Interviewer: What is the starting design, and how does it sit?

Designer: It is a 63-residue minibinder against a core-binding (CB) domain-containing protein from Carnobacterium maltaromaticum. All structures and binding effects here are computed estimates that only experiments could confirm.

Interviewer: The target sequence is MFNNDECVNLYIVYLKTKNLSSKTIVKRKSTLKRYLFFVKRVYINKNQKREYLEYLLLACKKNTVMSYVIDLRNFYDVLINFYDFKLENHFKEINMKTGFRNVEFFYKEEIEKILLDMEQSKNVTMFQRFIFELWLFVKCCG

The binder starts as MSLAEIYAERLEEPAAEIQRRRAARIRENGDLSDEENEADMQELEEVQILAYQEAKRIWEAQQ

Predicted structure:
């Protein structure tokens, strides 16, 4: 079977055949690298998917989480449908627009706990976000 | 301590190390290449994930 880097490369080759912009391809590659660093493998279970989503909801704004989920869903769809991989696409049933329609993945109490933790840590979280944004600003303006 | 607070604490020094290295490179070379920038962004993402995973382990042990 293909390792993580080989799976990413197969996907990038596919995206290039679909004439997507280089900017879009770079974004999707970055999304995959972040994801695979967290989960360590392409073949994941339901718990690993839930743990990654819990992390994303803590670290990222909701719209950013939605963008990452859509990219991951597409990655697995391409592996399954174009490259005939025998695995399950755990991101296929996630719908962030209507709240938590798929209760199996996000219990109300889990979401409330995440949001409460973010609010209680506003000053600390804002400091970490400020450090990260300052780092990006130095790159853009330096 | 909340999970977010433990995460922020674990992230502080690794993120600062990346920042210091970037500042030194800019001082030496005047700018960073796109490749250096992407590598630094990836490293920052990795230390964030490692900090979160360690923070979660610590937080769960306290429950």

Which residues meet?

Designer: The binder leans on its second helix. Its I49 nestles against target R34, F37, F38 and Y55, and its Y52 against F38, Y55 and L58. Binder E46 and L50 cover F37, Q53 hydrogen-bonds to the backbone of F38, and E45 and K56 form salt bridges with R34 and E54 respectively.

Interviewer: The first step pairs S2Y, in the opening loop, with L3M, in helix 1. What happens?

Designer: It is predicted to be neutral. The pose is different, but neither position holds the target steadily before or after. The starting design remains the template, the best so far, on which each step builds.

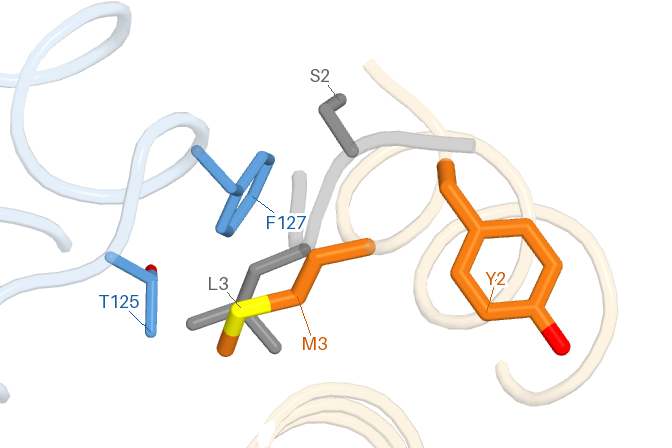
S2Y and L3M near target T125 and F127, with the old binder overlaid on the new pose (old side chains gray, new orange, target blue). In every panel, a dashed line is a polar contact in that particular model; the discussion ignores those that don't recur across predictions.

Interviewer: And L44F with Q48E, in helix 2?

Designer: That ranks higher and becomes the template. Binder Q48 only grazes target Y55, whereas E48 packs against it, hydrogen-bonds to it and forms a salt bridge with R34. Position 44 has no steady contact either way, so the new carboxylate is the likelier cause, though the edits come together and the pose shifts.

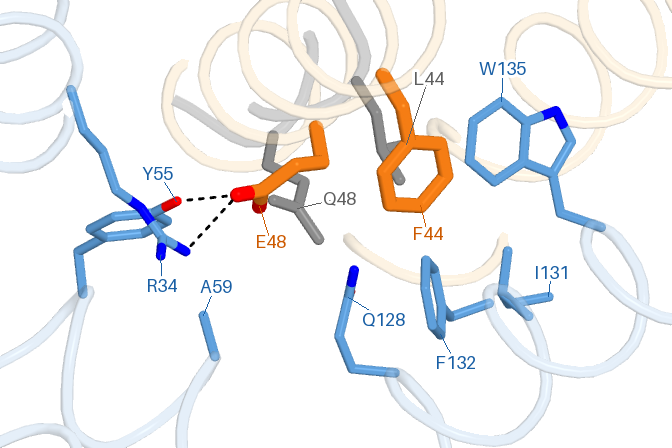
L44F and Q48E with target R34, Y55 and F132.

Interviewer: What about Q19M in helix 1 with E45N in helix 2?

Designer: The modelled interface improves, and both carry forward. Binder Q19 brushes target L134, while the hydrophobic M19 settles on F132. N45 still lies against R34 but trades that salt bridge for a hydrogen bond to R129. The pose shifts, and binder Q53 loses its backbone hydrogen bond. Neither edit can claim the gain alone.

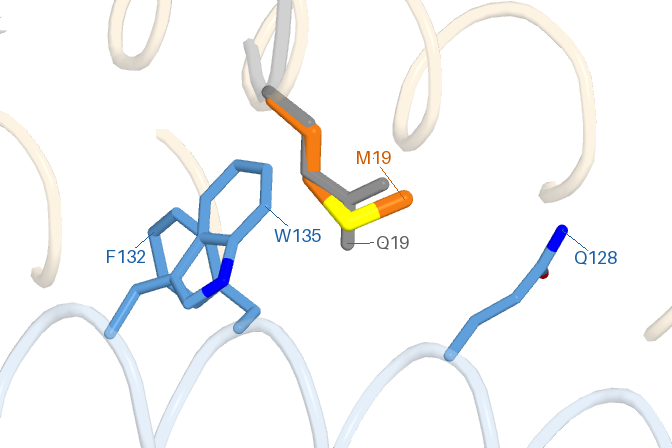
Q19M near target Q128, F132 and W135, with the old binder overlaid.

Interviewer: How do F44L and N45E fare?

Designer: They rank lower. In the template, binder F44 now rests on target R129 and F132; leucine moves to L134 and W135 as the pose shifts. E45 regains the R34 salt bridge but loses the R129 hydrogen bond, and binder I49 leaves R34. New packing elsewhere apparently fails to compensate.

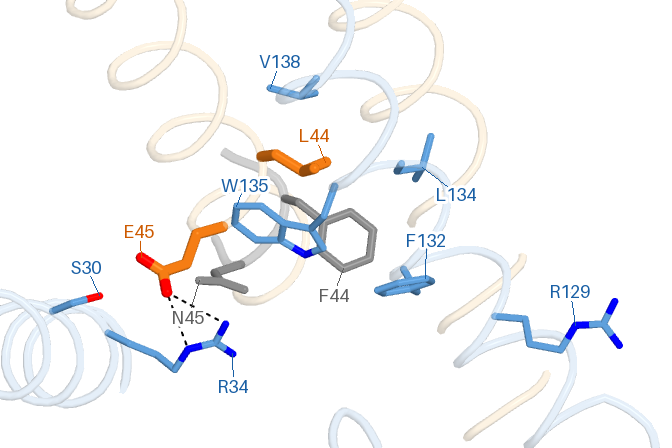
F44L and N45E with target R34, R129, F132 and W135.

Interviewer: What does D34I do in helix 2?

Designer: It is far inferior by the score. Binder D34 only skims target C140, and isoleucine makes no steady contact in a different pose. So small a contact doesn't explain so large a drop.

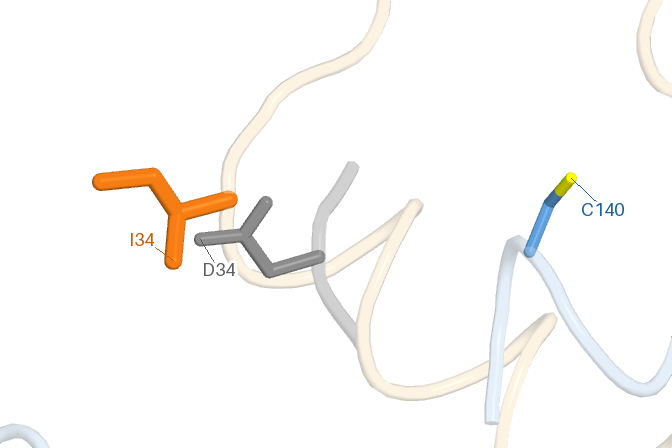
D34I with target C140.

Interviewer: And S2D with N37F, in helix 2?

Designer: The modelled interface deteriorates. Binder N37 fits against target L136 and C140, but phenylalanine merely grazes F137 in a shifted pose, perhaps because it is too bulky. D2 also loses serine's faint contacts with target D117 and Q120, so the blame is uncertain.

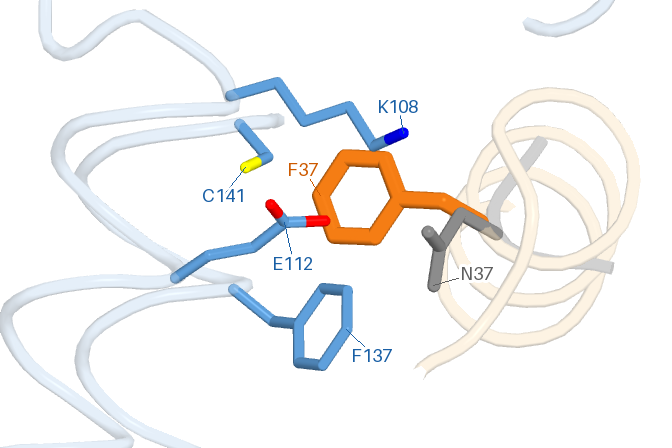
N37F near target F137 and C141, with the old binder overlaid.

Interviewer: What comes of Y7F, in helix 1?

Designer: It is predicted to be beneficial and joins the template. Both rings lie against target L58 and T125, and binder M41 gains packing on F132. Only a hydroxyl is removed, so that polar group may sit poorly beside the leucine.

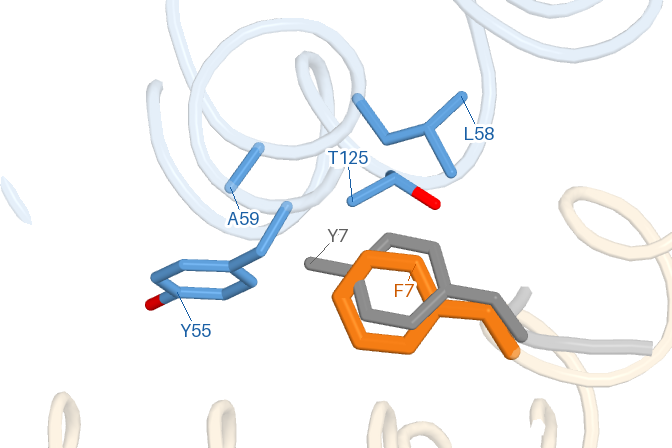
Y7F with target Y55, L58 and T125.

Interviewer: How about R22I in helix 1 with F44I?

Designer: The pair ranks lower. Binder R22 lies along target W135 and L136, whereas isoleucine just brushes F127. I44 leaves R129 and F132 for F130. The pose shifts, parting binder F7 from T125, I26 from W135 and N37 from L136. The shorter, branched side chains may lack the necessary reach.

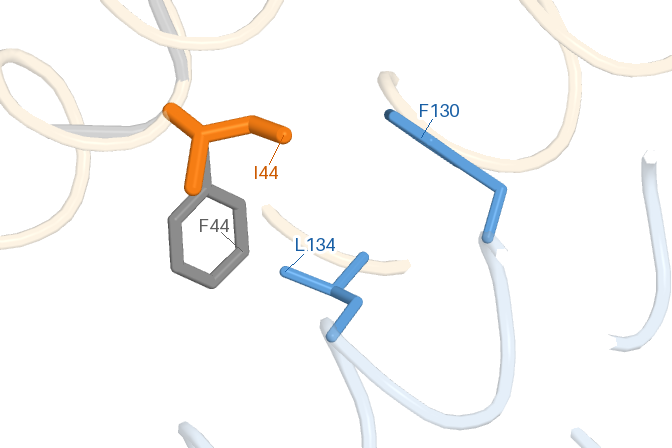
F44I near target F130 and L134, with the old binder overlaid.

Interviewer: And L11S in helix 1 with E38D in helix 2?

Designer: The score is about level, so the template stands. Binder L11 grazes target Q128, while serine hydrogen-bonds to T125. The shorter D38 loses most of glutamate's contact with V26, and binder A23 gains W135. These changes may cancel, or matter little.

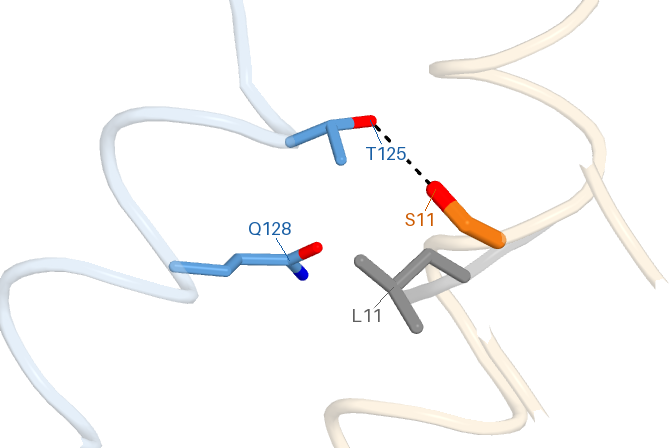
L11S with target T125 and Q128.

Interviewer: What does F7T give?

Designer: It is predicted to be neutral and isn't kept. Threonine loses the ring's packing on target L58 and T125, and binder I26 leaves W135. That suggests phenylalanine's advantage over tyrosine comes from shedding the hydroxyl more than from the ring's contacts.

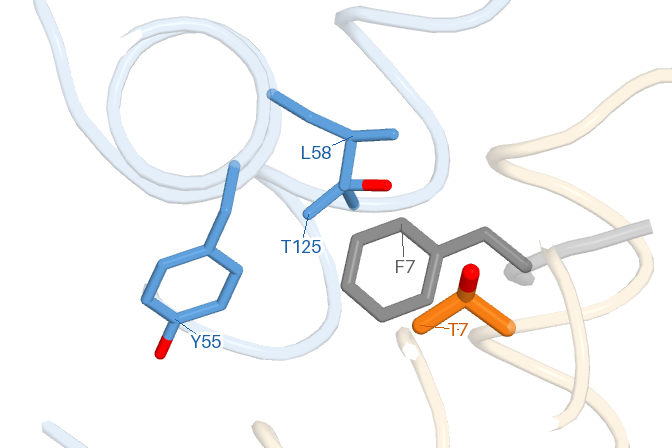
F7T with target Y55, L58 and T125.

Interviewer: And F44Y with N45G?

Designer: That is inferior by the score. Y44 keeps target F132 but loses R129. Glycine forfeits the R129 hydrogen bond, only skims R34 and Y55, and generally destabilizes helices. The pose shifts and binder F7, I26 and N37 lose contacts. Either edit could be responsible.

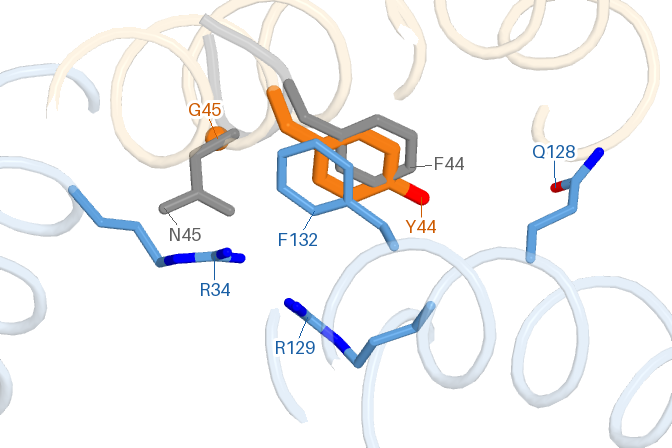
F44Y and N45G with target R34, R129 and F132.

Interviewer: What about A4E, in helix 1?

Designer: The ranking hardly moves, and the template stays. Alanine touches target S121, while glutamate reaches L58 in a shifted pose. Binder F7, I26 and N37 lose the same contacts again, so those losses alone probably don't explain the earlier drops.

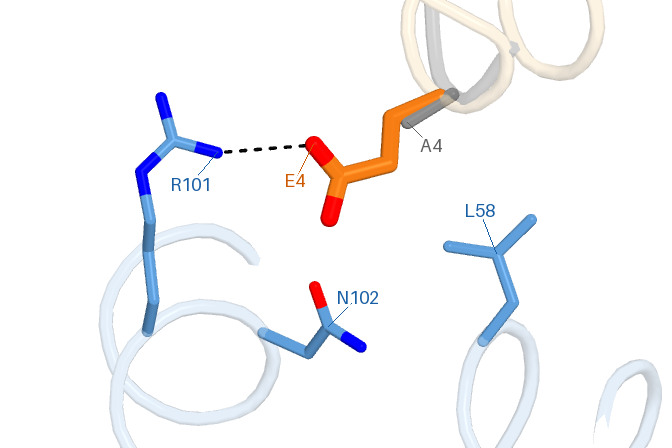
A4E near target L58, R101 and N102, with the old binder overlaid.

Interviewer: How do E48F and A61E, both in helix 2, turn out?

Designer: They rank far lower, with no reliable pose predicted. In the template, binder E48 bridges target R34 and R129 and hydrogen-bonds to Y55, which phenylalanine cannot do. A61 has no steady contact, so losing the carboxylate is the likelier cause, though it isn't isolated.

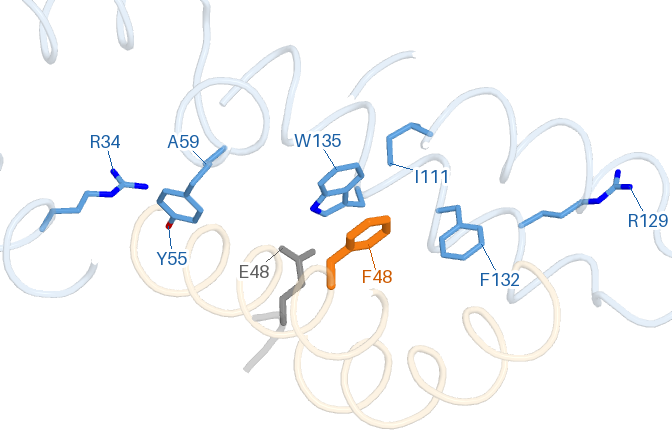
E48F with target R34, Y55 and R129.

Interviewer: And F7Y with R22D?

Designer: The modelled interface deteriorates sharply. Y7 keeps target L58 but loses T125, and the short, charged D22 abandons W135 and L136. The pose shifts, and binder I26, N37 and M41 lose packing too. Tyrosine is already the lower-ranked choice at 7, but the size of this drop suggests that aspartate adds to it.

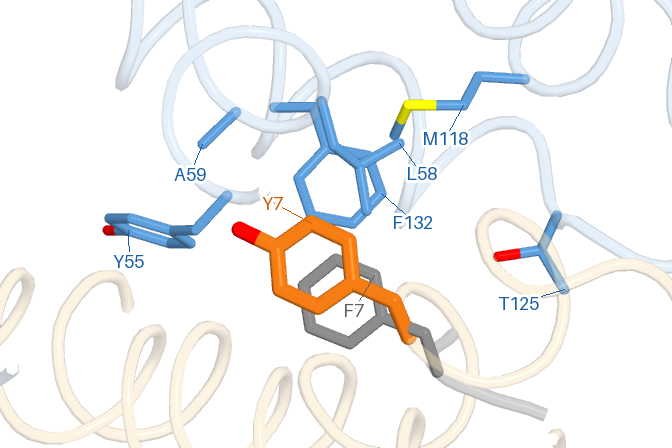
F7Y with target L58, T125 and F132.

Interviewer: What happens with M19E?

Designer: It ranks about the same and is set aside. Glutamate loses methionine's contact with target F132, the pose shifts, and binder F7, I26 and N37 again shed contacts. Methionine's packing therefore looks dispensable, hinting that E45N matters more in their shared step.

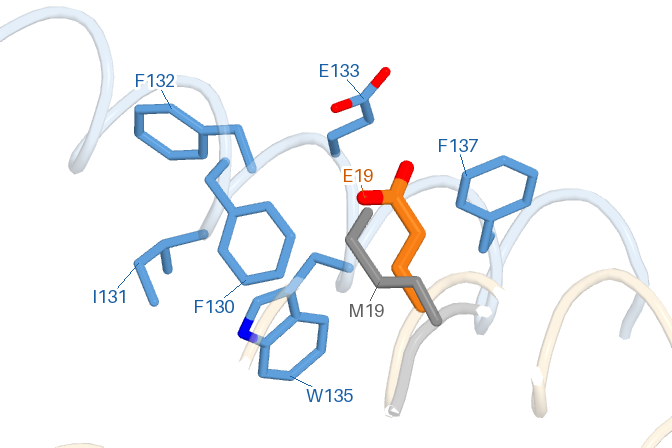
M19E near target F132 and W135, with the old binder overlaid.

Interviewer: And I49L, in helix 2?

Designer: It is predicted to be strongly deleterious. Binder I49 fits among target R34, F37, F38 and Y55, but with leucine no dependable pose emerges. The two are equally large and similarly hydrophobic, so the site probably needs isoleucine's shape, branched close to the backbone.

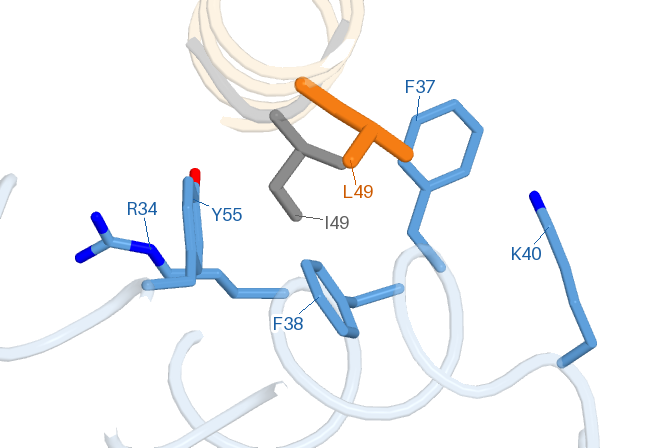
I49L with target R34, F37, F38 and Y55.

Interviewer: What about E38L?

Designer: The score is essentially unchanged, as is the template. Leucine lies against target V26 just as glutamate does, and binder W59 gains a contact with K113. Charge seems unimportant at this position.

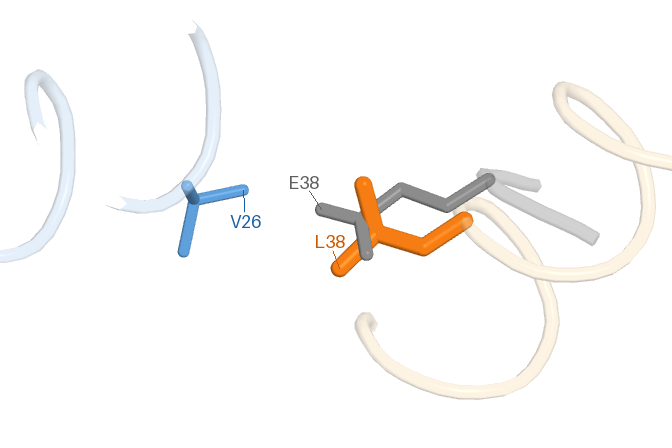
E38L with target V26.

Interviewer: Which design comes out best?

Designer: The one carrying Y7F, Q19M, L44F, E45N and Q48E. It ranks far higher than the start, and its interface is predicted with confidence.

Its sequence is MSLAEIFAERLEEPAAEIMRRRAARIRENGDLSDEENEADMQEFNEVEILAYQEAKRIWEAQQ

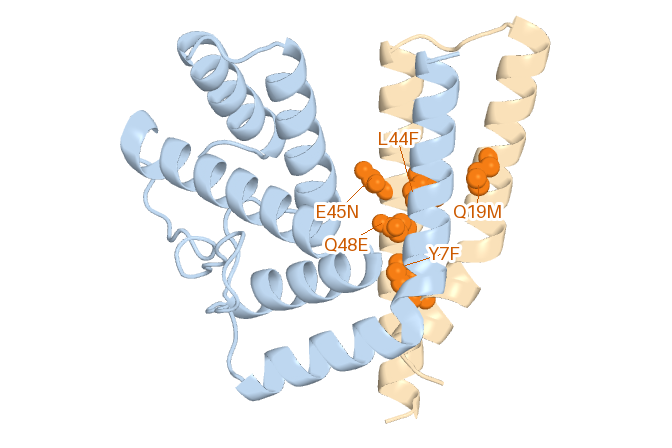
The whole final complex, target pale blue and binder pale orange, with side chains that differ from the start as orange spheres.

Interviewer: So what does this target want from a binder?

Designer: The predictions favor a second helix with isoleucine at 49, set among target R34, F37, F38 and Y55, and glutamate at 48, pairing with R34, R129 and Y55. Beside them, they favor binder F44 and N45 together, with the ring on target R129 and F132 and the amide hydrogen-bonding to R129. Binder Y52 and K56 keep their original partners, but no edit probes them.

In helix 1, they favor phenylalanine over tyrosine at 7, although threonine is tolerated, and a long arginine at 22 against target W135 and L136, although that evidence comes from paired edits. Binder positions 4, 11, 19 and 38 look forgiving. The predictions argue against I49L and D34I and, less directly, against bulk at 37 or losing the charge at 48. Extra hydrophobicity is no general remedy here, since shape and well-placed polar groups appear to count for more.